A binder for this site on a putative NAD(P)H nitroreductase from Pseudomonadota faced a mixed chemical problem. Aromatic and aliphatic side chains lay among charges of both signs, next to backbone groups available for hydrogen bonding. Covering the greasy parts meant accommodating their polar neighbours too.

Target sequence: MHPVIDALLTRRSVTAKDMIAPGPNRDQLDVILKAGHRVPDHGKIGPWRFVVFEGDARARFGDALAKIFASKNTDASEKLLAFEADRFNRAPCVVAVIAAPIEHKVPEWEQVLSAGAACMNMLHAAHAQGFVAQWLTEWYAYDADVDALLGLQANERVAGYIYVGSAAQAPSERERPALEDRVSYFE

Starting binder, a 69-residue minibinder and the first template: MFYYSLYEKVKLILSSYPIYYDPKDFYKFFKKFLKEKGIDVKDYSYKEFKDVVDDAIVEYSENNGYIFD

Co-folded model of the target and the binder:
Amino acid sequence: MHPVIDALLTRRSVTAKDMIAPGPNRDQLDVILKAGHRVPDHGKIGPWRFVVFEGDARARFGDALAKIFASKNTDASEKLLAFEADRFNRAPCVVAVIAAPIEHKVPEWEQVLSAGAACMNMLHAAHAQGFVAQWLTEWYAYDADVDALLGLQANERVAGYIYVGSAAQAPSERERPALEDRVSYFE
Amino acid sequence: MFYYSLYEKVKLILSSYPIYYDPKDFYKFFKKFLKEKGIDVKDYSYKEFKDVVDDAIVEYSENNGYIFD
Repeated sequence: MHPVIDALLTRRSVTAKDMIAPGPNRDQLDVILKAGHRVPDHGKIGPWRFVVFEGDARARFGDALAKIFASKNTDASEKLLAFEADRFNRAPCVVAVIAAPIEHKVPEWEQVLSAGAACMNMLHAAHAQGFVAQWLTEWYAYDADVDALLGLQANERVAGYIYVGSAAQAPSERERPALEDRVSYFE
Repeated sequence: MFYYSLYEKVKLILSSYPIYYDPKDFYKFFKKFLKEKGIDVKDYSYKEFKDVVDDAIVEYSENNGYIFD
């Protein structure tokens, strides 16, 4: 089986909580970012950008997340707030993929789709280099104060957070809806 | 004053957070969590009960995230 097809049919996510060091070095990360940056788009817009979190930046962003969460959830327990602060520390590297659509004849929907393609290509690039990854969102992909913390413009939104690290164990397969229930032949 | 079932109390606490968990699925987990931890919430204050729910949220979130899996 061709290596690309094998990857498309077998790649599994590893949850952030199960990730360990090492993360990608800068050259390996550059490959991951380039893979996301090379997805198809319309009009050469490239309607995405990347924010990289490594080292102490993960904890600094996590502390800011926990403060935002606490300000909106004043009764949240210390344990829950610590979990929120630790979200980015779960992996040695996190990349926020920002959908950055512009006013253009190309519809916004199609611009956002290409940012999603960037997320998916980054997962494959991480896997191809022997890393594991998870594409997740959570509340901090949908919160206006987190958007401001990330420096997002009004038209921008988080397409996803790509957690990248190593794993001690291979992930197991999971069930999917039957393919035949998702396919029809136009008549 | 309305009597709130255990499920309704849990659902209300979940709805106060920006959390996209299915309340029924979380509640199933929460009951198991209480049993495994040996916790009886019968006489808990709201704050004590909410702290237990928050502990369950942390544990639930570690295995059930909002992910593209």

All structures and binding effects were computed with a model, and none was measured.

## Round 1: K50E/I57V/F68L

Binder K50 hydrogen-bonded to the backbone of target D75, I57 grazed target L80, and F68 lay against target W135, pairing backbones with it. The triple mutation was predicted to impair binding severely. No reliable bound arrangement emerged. A carboxylate near D75 or the loss of an aromatic ring could have contributed, but the effects were inseparable.

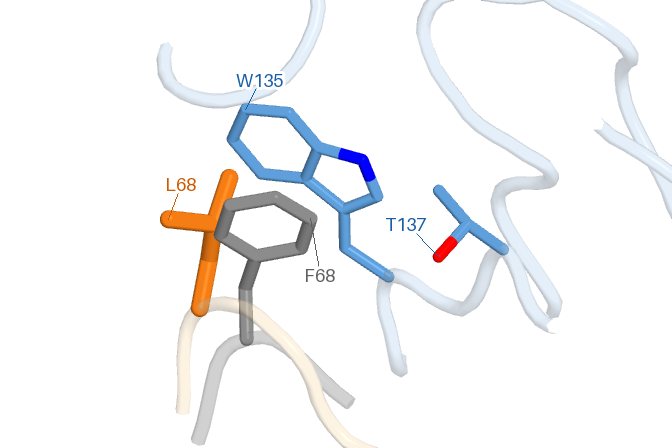
F68L is shown near target W135 and T137, with the old side chain gray, the new one orange and target residues blue. In every panel, a dashed line is a polar contact in that particular model; the text follows the consensus of the predictions, so the two can differ.

## Round 2: E62K

E62, in the binder's third helix, packed against target K17. The modelled interface improved with lysine, and this design became the template. K62 packed against the same residue, so the contacts did not explain the gain, and simple charge pairing would have suggested the opposite.

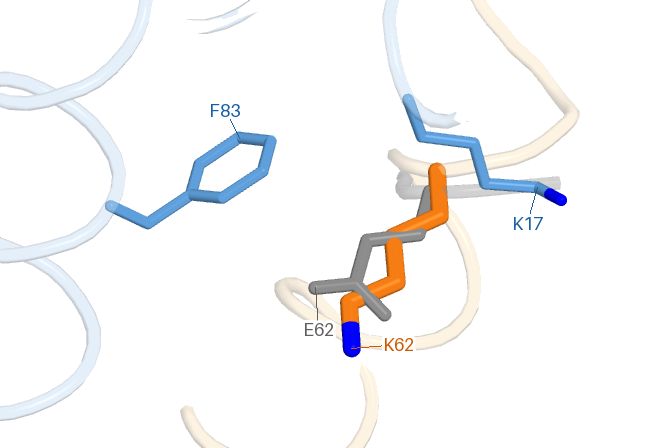
E62K is shown with target K17 and F83.

## Round 3: D54T/I67V/D69H

Binder D54 hydrogen-bonded to both the side chain and backbone of target S77. In the binder's tail, I67 touched target L136, and D69 formed salt bridges with target R12 and R174. This variant scored far below the template. The model could not place it confidently, plausibly because two carboxylates with well-matched partners had gone at once.

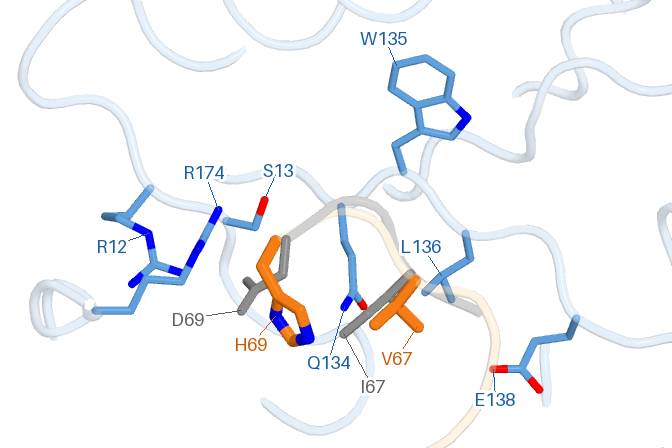
D69H and I67V are shown with target R12, L136 and R174.

## Round 4: S16T/D54Y/D55W

Binder S16 brushed target N73, D54 held target S77, and D55 formed a salt bridge with target K79. Predicted binding deteriorated sharply. There was no dependable pose to inspect, though bulky aromatics seemed poor substitutes for two short acids making polar contacts.

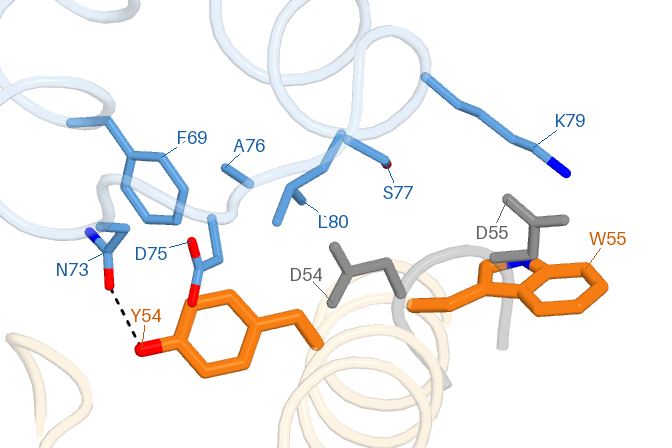
D54Y and D55W are shown near target S77, K79 and L80.

## Round 5: P18S/E36K/F68K

Binder loop residue P18 rested on target F69 and W139, E36 in the second helix had no steady partner, and F68 covered target W135. The result was a large drop in predicted binding. The pose was uncertain, but putting polar side chains at two aromatic contacts may have cost hydrophobic packing.

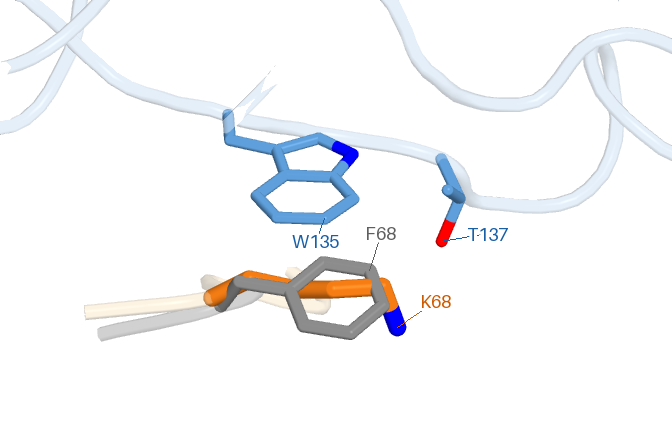
F68K is shown beside target W135 and T137.

## Round 6: I19L/K50R/Y66F

Binder I19 had no consistent contact, while K50 met target D75 through a hydrogen bond and a salt bridge. Y66 bonded through its backbone to target T137 and E138 and packed on E138 and Y142. Together the mutations were predicted to improve binding, and all three entered the template.

L19 now lightly touched target F69, E84, R87 and W139. R50 kept the hydrogen bond without the salt bridge, and F66 retained the tyrosine's contacts, suggesting that the hydroxyl was dispensable. No single mutation could be credited.

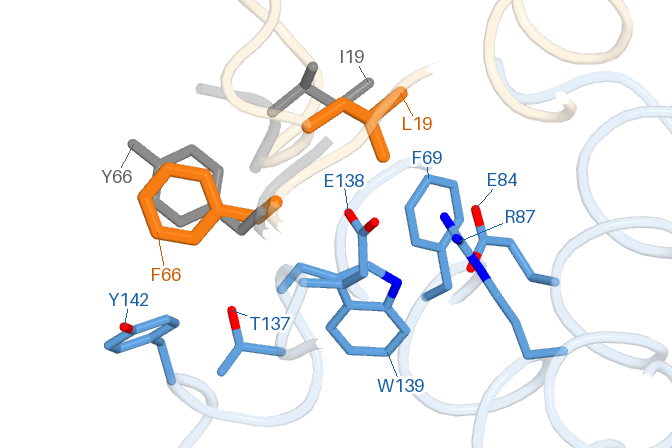
Y66F and I19L are shown with target F69, T137, E138, W139 and Y142.

## Round 7: V58I

V58, in the binder's third helix, sat against target L80 and F83. Isoleucine scored about level with the template and was not kept. Its extra carbon reached target K79, so the patch apparently had room for a larger residue without rewarding it.

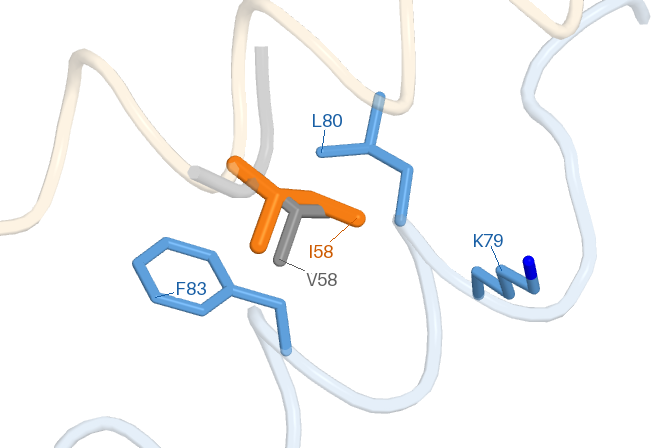
V58I is shown against target K79, L80 and F83.

## Round 8: Y20F/R50E/N63Q

Binder Y20 lacked a stable contact in this template, R50 bonded to the backbone of target D75, and N63 hydrogen-bonded to target K17. The modelled interface deteriorated greatly. Although F20 packed on target E138, W139 and Y142, Q63 lost the hydrogen bond and E50 put a negative charge close to D75. Repulsion was a likely contributor, consistent with the other glutamate at 50 in round 1.

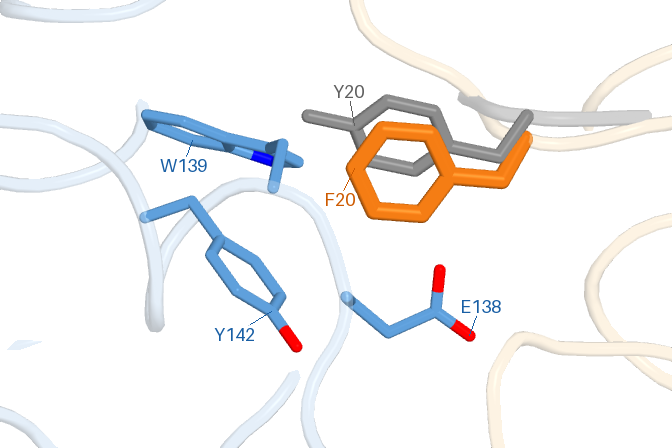
Y20F is shown with target E138, W139 and Y142.

## Round 9: P18H/Y46R/S61W

Binder P18 contacted target F69 and W139, Y46 skimmed target D75, and S61 packed on target F83. This combination fell far below the template in predicted binding. H18 kept only W139, R46 found no steady partner, and W61 added target E138. Other binder residues gained some packing, but R50 lost its hydrogen bond and F66 left target Y142. The larger side chains may have shifted the binder's seating.

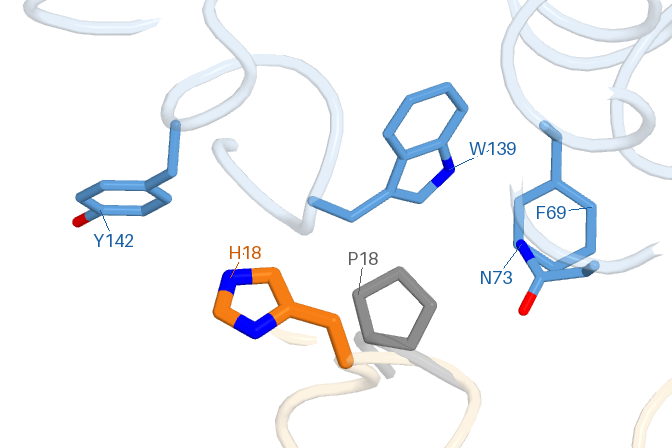
P18H is shown near target F69 and W139.

## Round 10: L19W/S61V/N64H

Binder L19 lay loosely near target F69 and W139, S61 touched target F83, and N64 just reached target E138. The set was predicted to impair binding. W19 packed on target F69, L80 and W139, V61 stayed on F83, and H64 had no lasting contact. The added packing left the decline unexplained.

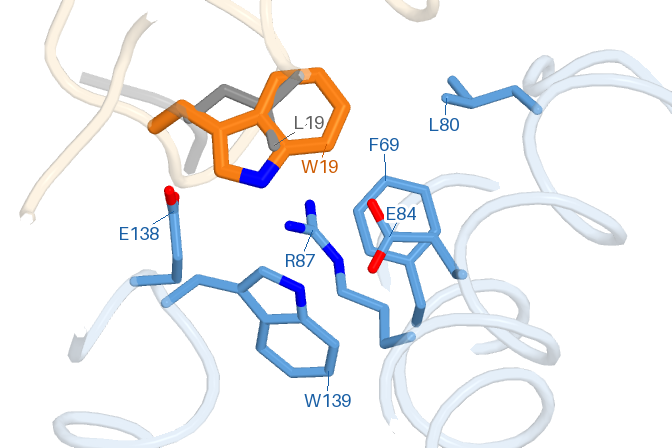
L19W is shown among target F69, L80 and W139.

## Round 11: Y17K/K62E/F66N

Binder Y17 packed on target F69, N73, A76 and L80, K62 on target K17, and F66 on target E138 and Y142. Predicted binding was essentially unchanged, so the template stayed.

The new lysine at binder position 17 kept most of the ring's partners. N66 lost Y142 but preserved the backbone hydrogen bonds, which need no particular side chain. Binder S16 gained bonds to target N73, while N63 lost target K17. Since this design reversed the mutation from round 2, gains and losses may have cancelled.

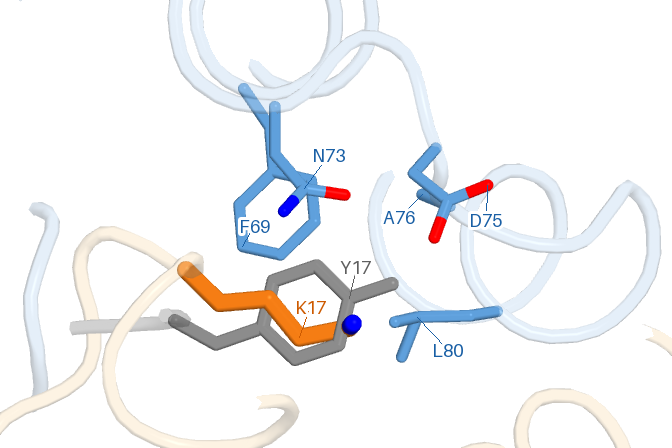
Y17K is shown with target F69, N73, A76 and L80.

## Round 12: F68W

Binder F68 packed and paired backbones with target W135. Tryptophan scored below the template. It kept both interactions, reached target L136 and hydrogen-bonded to target T137, while binder N63 lost its bond to target K17. The larger ring perhaps disturbed the fit elsewhere, and its extra contacts brought no net predicted benefit.

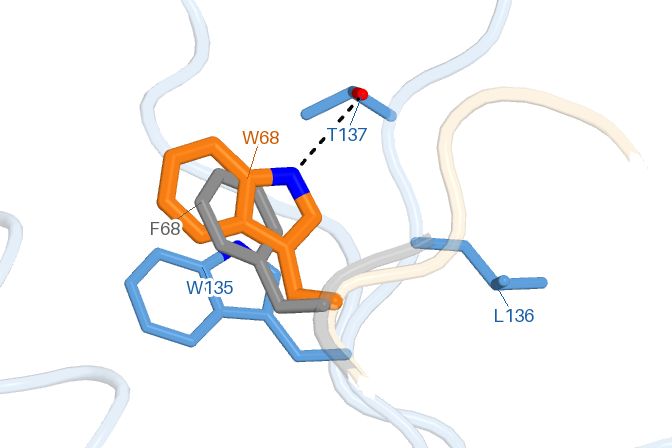
F68W is shown against target W135, L136 and T137.

## Round 13: D55E/K62D/F66Y

Binder D55 paired with target K79, K62 touched target K17, and F66 lay along target T137 and E138. With these mutations the modelled interface deteriorated. Contacts changed little: E55 kept the salt bridge, D62 stayed on K17, and Y66 lost one backbone hydrogen bond to T137. An acid at 62 may have contributed, in keeping with round 2, although round 11 had accommodated one.

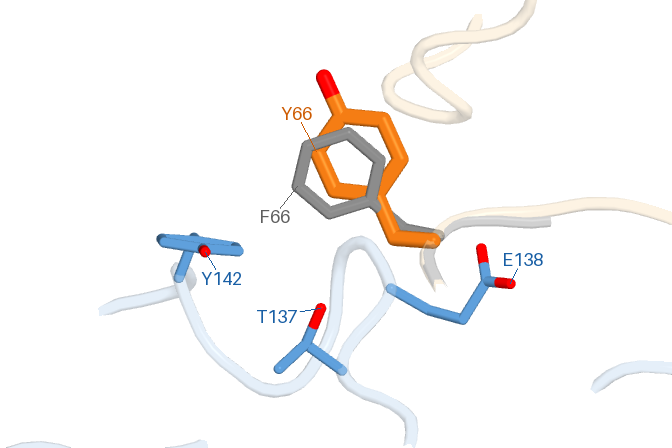
F66Y is shown with target T137, E138 and Y142.

## Round 14: Y20D

Binder loop residue Y20 had no persistent partner on the target. Aspartate there was predicted to impair binding. It made no steady contact either, leaving the cause unclear. A negative charge near target E138 or an altered loop shape were both possibilities.

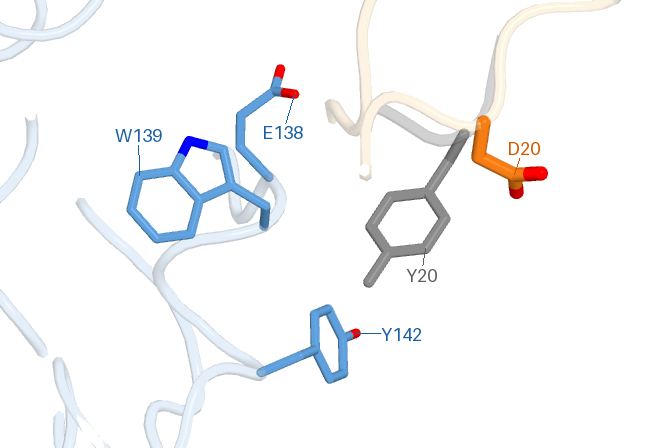
Y20D is shown near target E138, W139 and Y142.

## Round 15: P18I/V58I/S61A

Binder P18 lay on target F69 and W139, V58 on target L80 and F83, and S61 on F83. The variant scored above the template and replaced it.

I18 kept proline's partners, added target K72 and formed a backbone hydrogen bond to target N73. Unlike proline, isoleucine has a backbone NH, and unlike the serine and histidine tried here, it is nonpolar. I58 reached target K79, and A61 stayed on F83. Binder L19 took up packing on F69 as Y17 released it, and Y21 bonded to target E138. Because V58I alone had been neutral, the gain probably involved P18I, S61A or the combination.

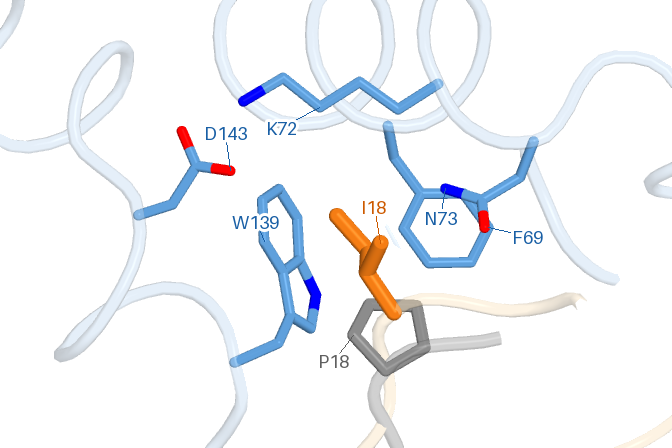
P18I is shown with target F69, K72, N73 and W139.

## What the predictions favor

The best design came from round 15 and carried P18I/I19L/K50R/V58I/S61A/E62K/Y66F. It scored far above the starting binder, with a confidently modelled interface.

Final sequence: MFYYSLYEKVKLILSSYILYYDPKDFYKFFKKFLKEKGIDVKDYSYKEFRDVVDDAIIEYAKNNGFIFD

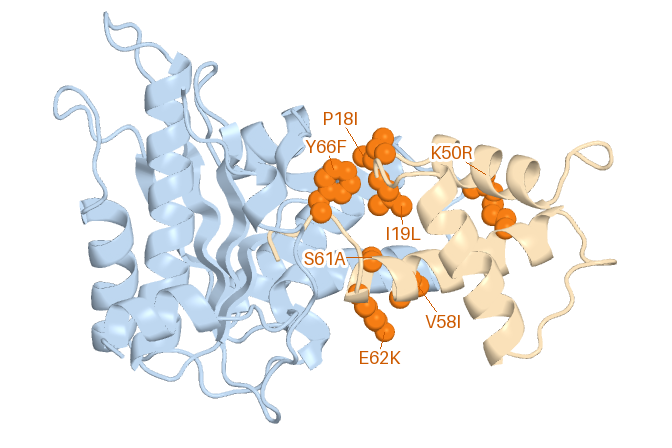
The final complex is shown with the target pale blue, the binder pale orange and side chains that differ from the start as orange spheres.

The predictions favored a binder that engaged the target through three segments, though most preferences were inferred from grouped mutations. In the loop, aliphatic residues at 18 and 19 suited the surface around target F69 and W139, and tyrosine was preferred to aspartate at 20.

Along the third helix, the model favored a positive residue at 50 for target D75 and aspartates at 54 and 55 for target S77 and K79. Valine or isoleucine at 58 and a small residue at 61 suited target F83, and lysine beat glutamate at 62. In the tail, it favored backbone pairing at 66 and 68 with target T137 and W135, phenylalanine at 68, and a carboxylate at 69 for target R12 and R174.

The changes to avoid, by these predictions, were acids at binder positions 20 and 50, loss of the aspartates at 54 and 69, and tryptophan at 19, 55, 61 or 68, even where it made more contacts.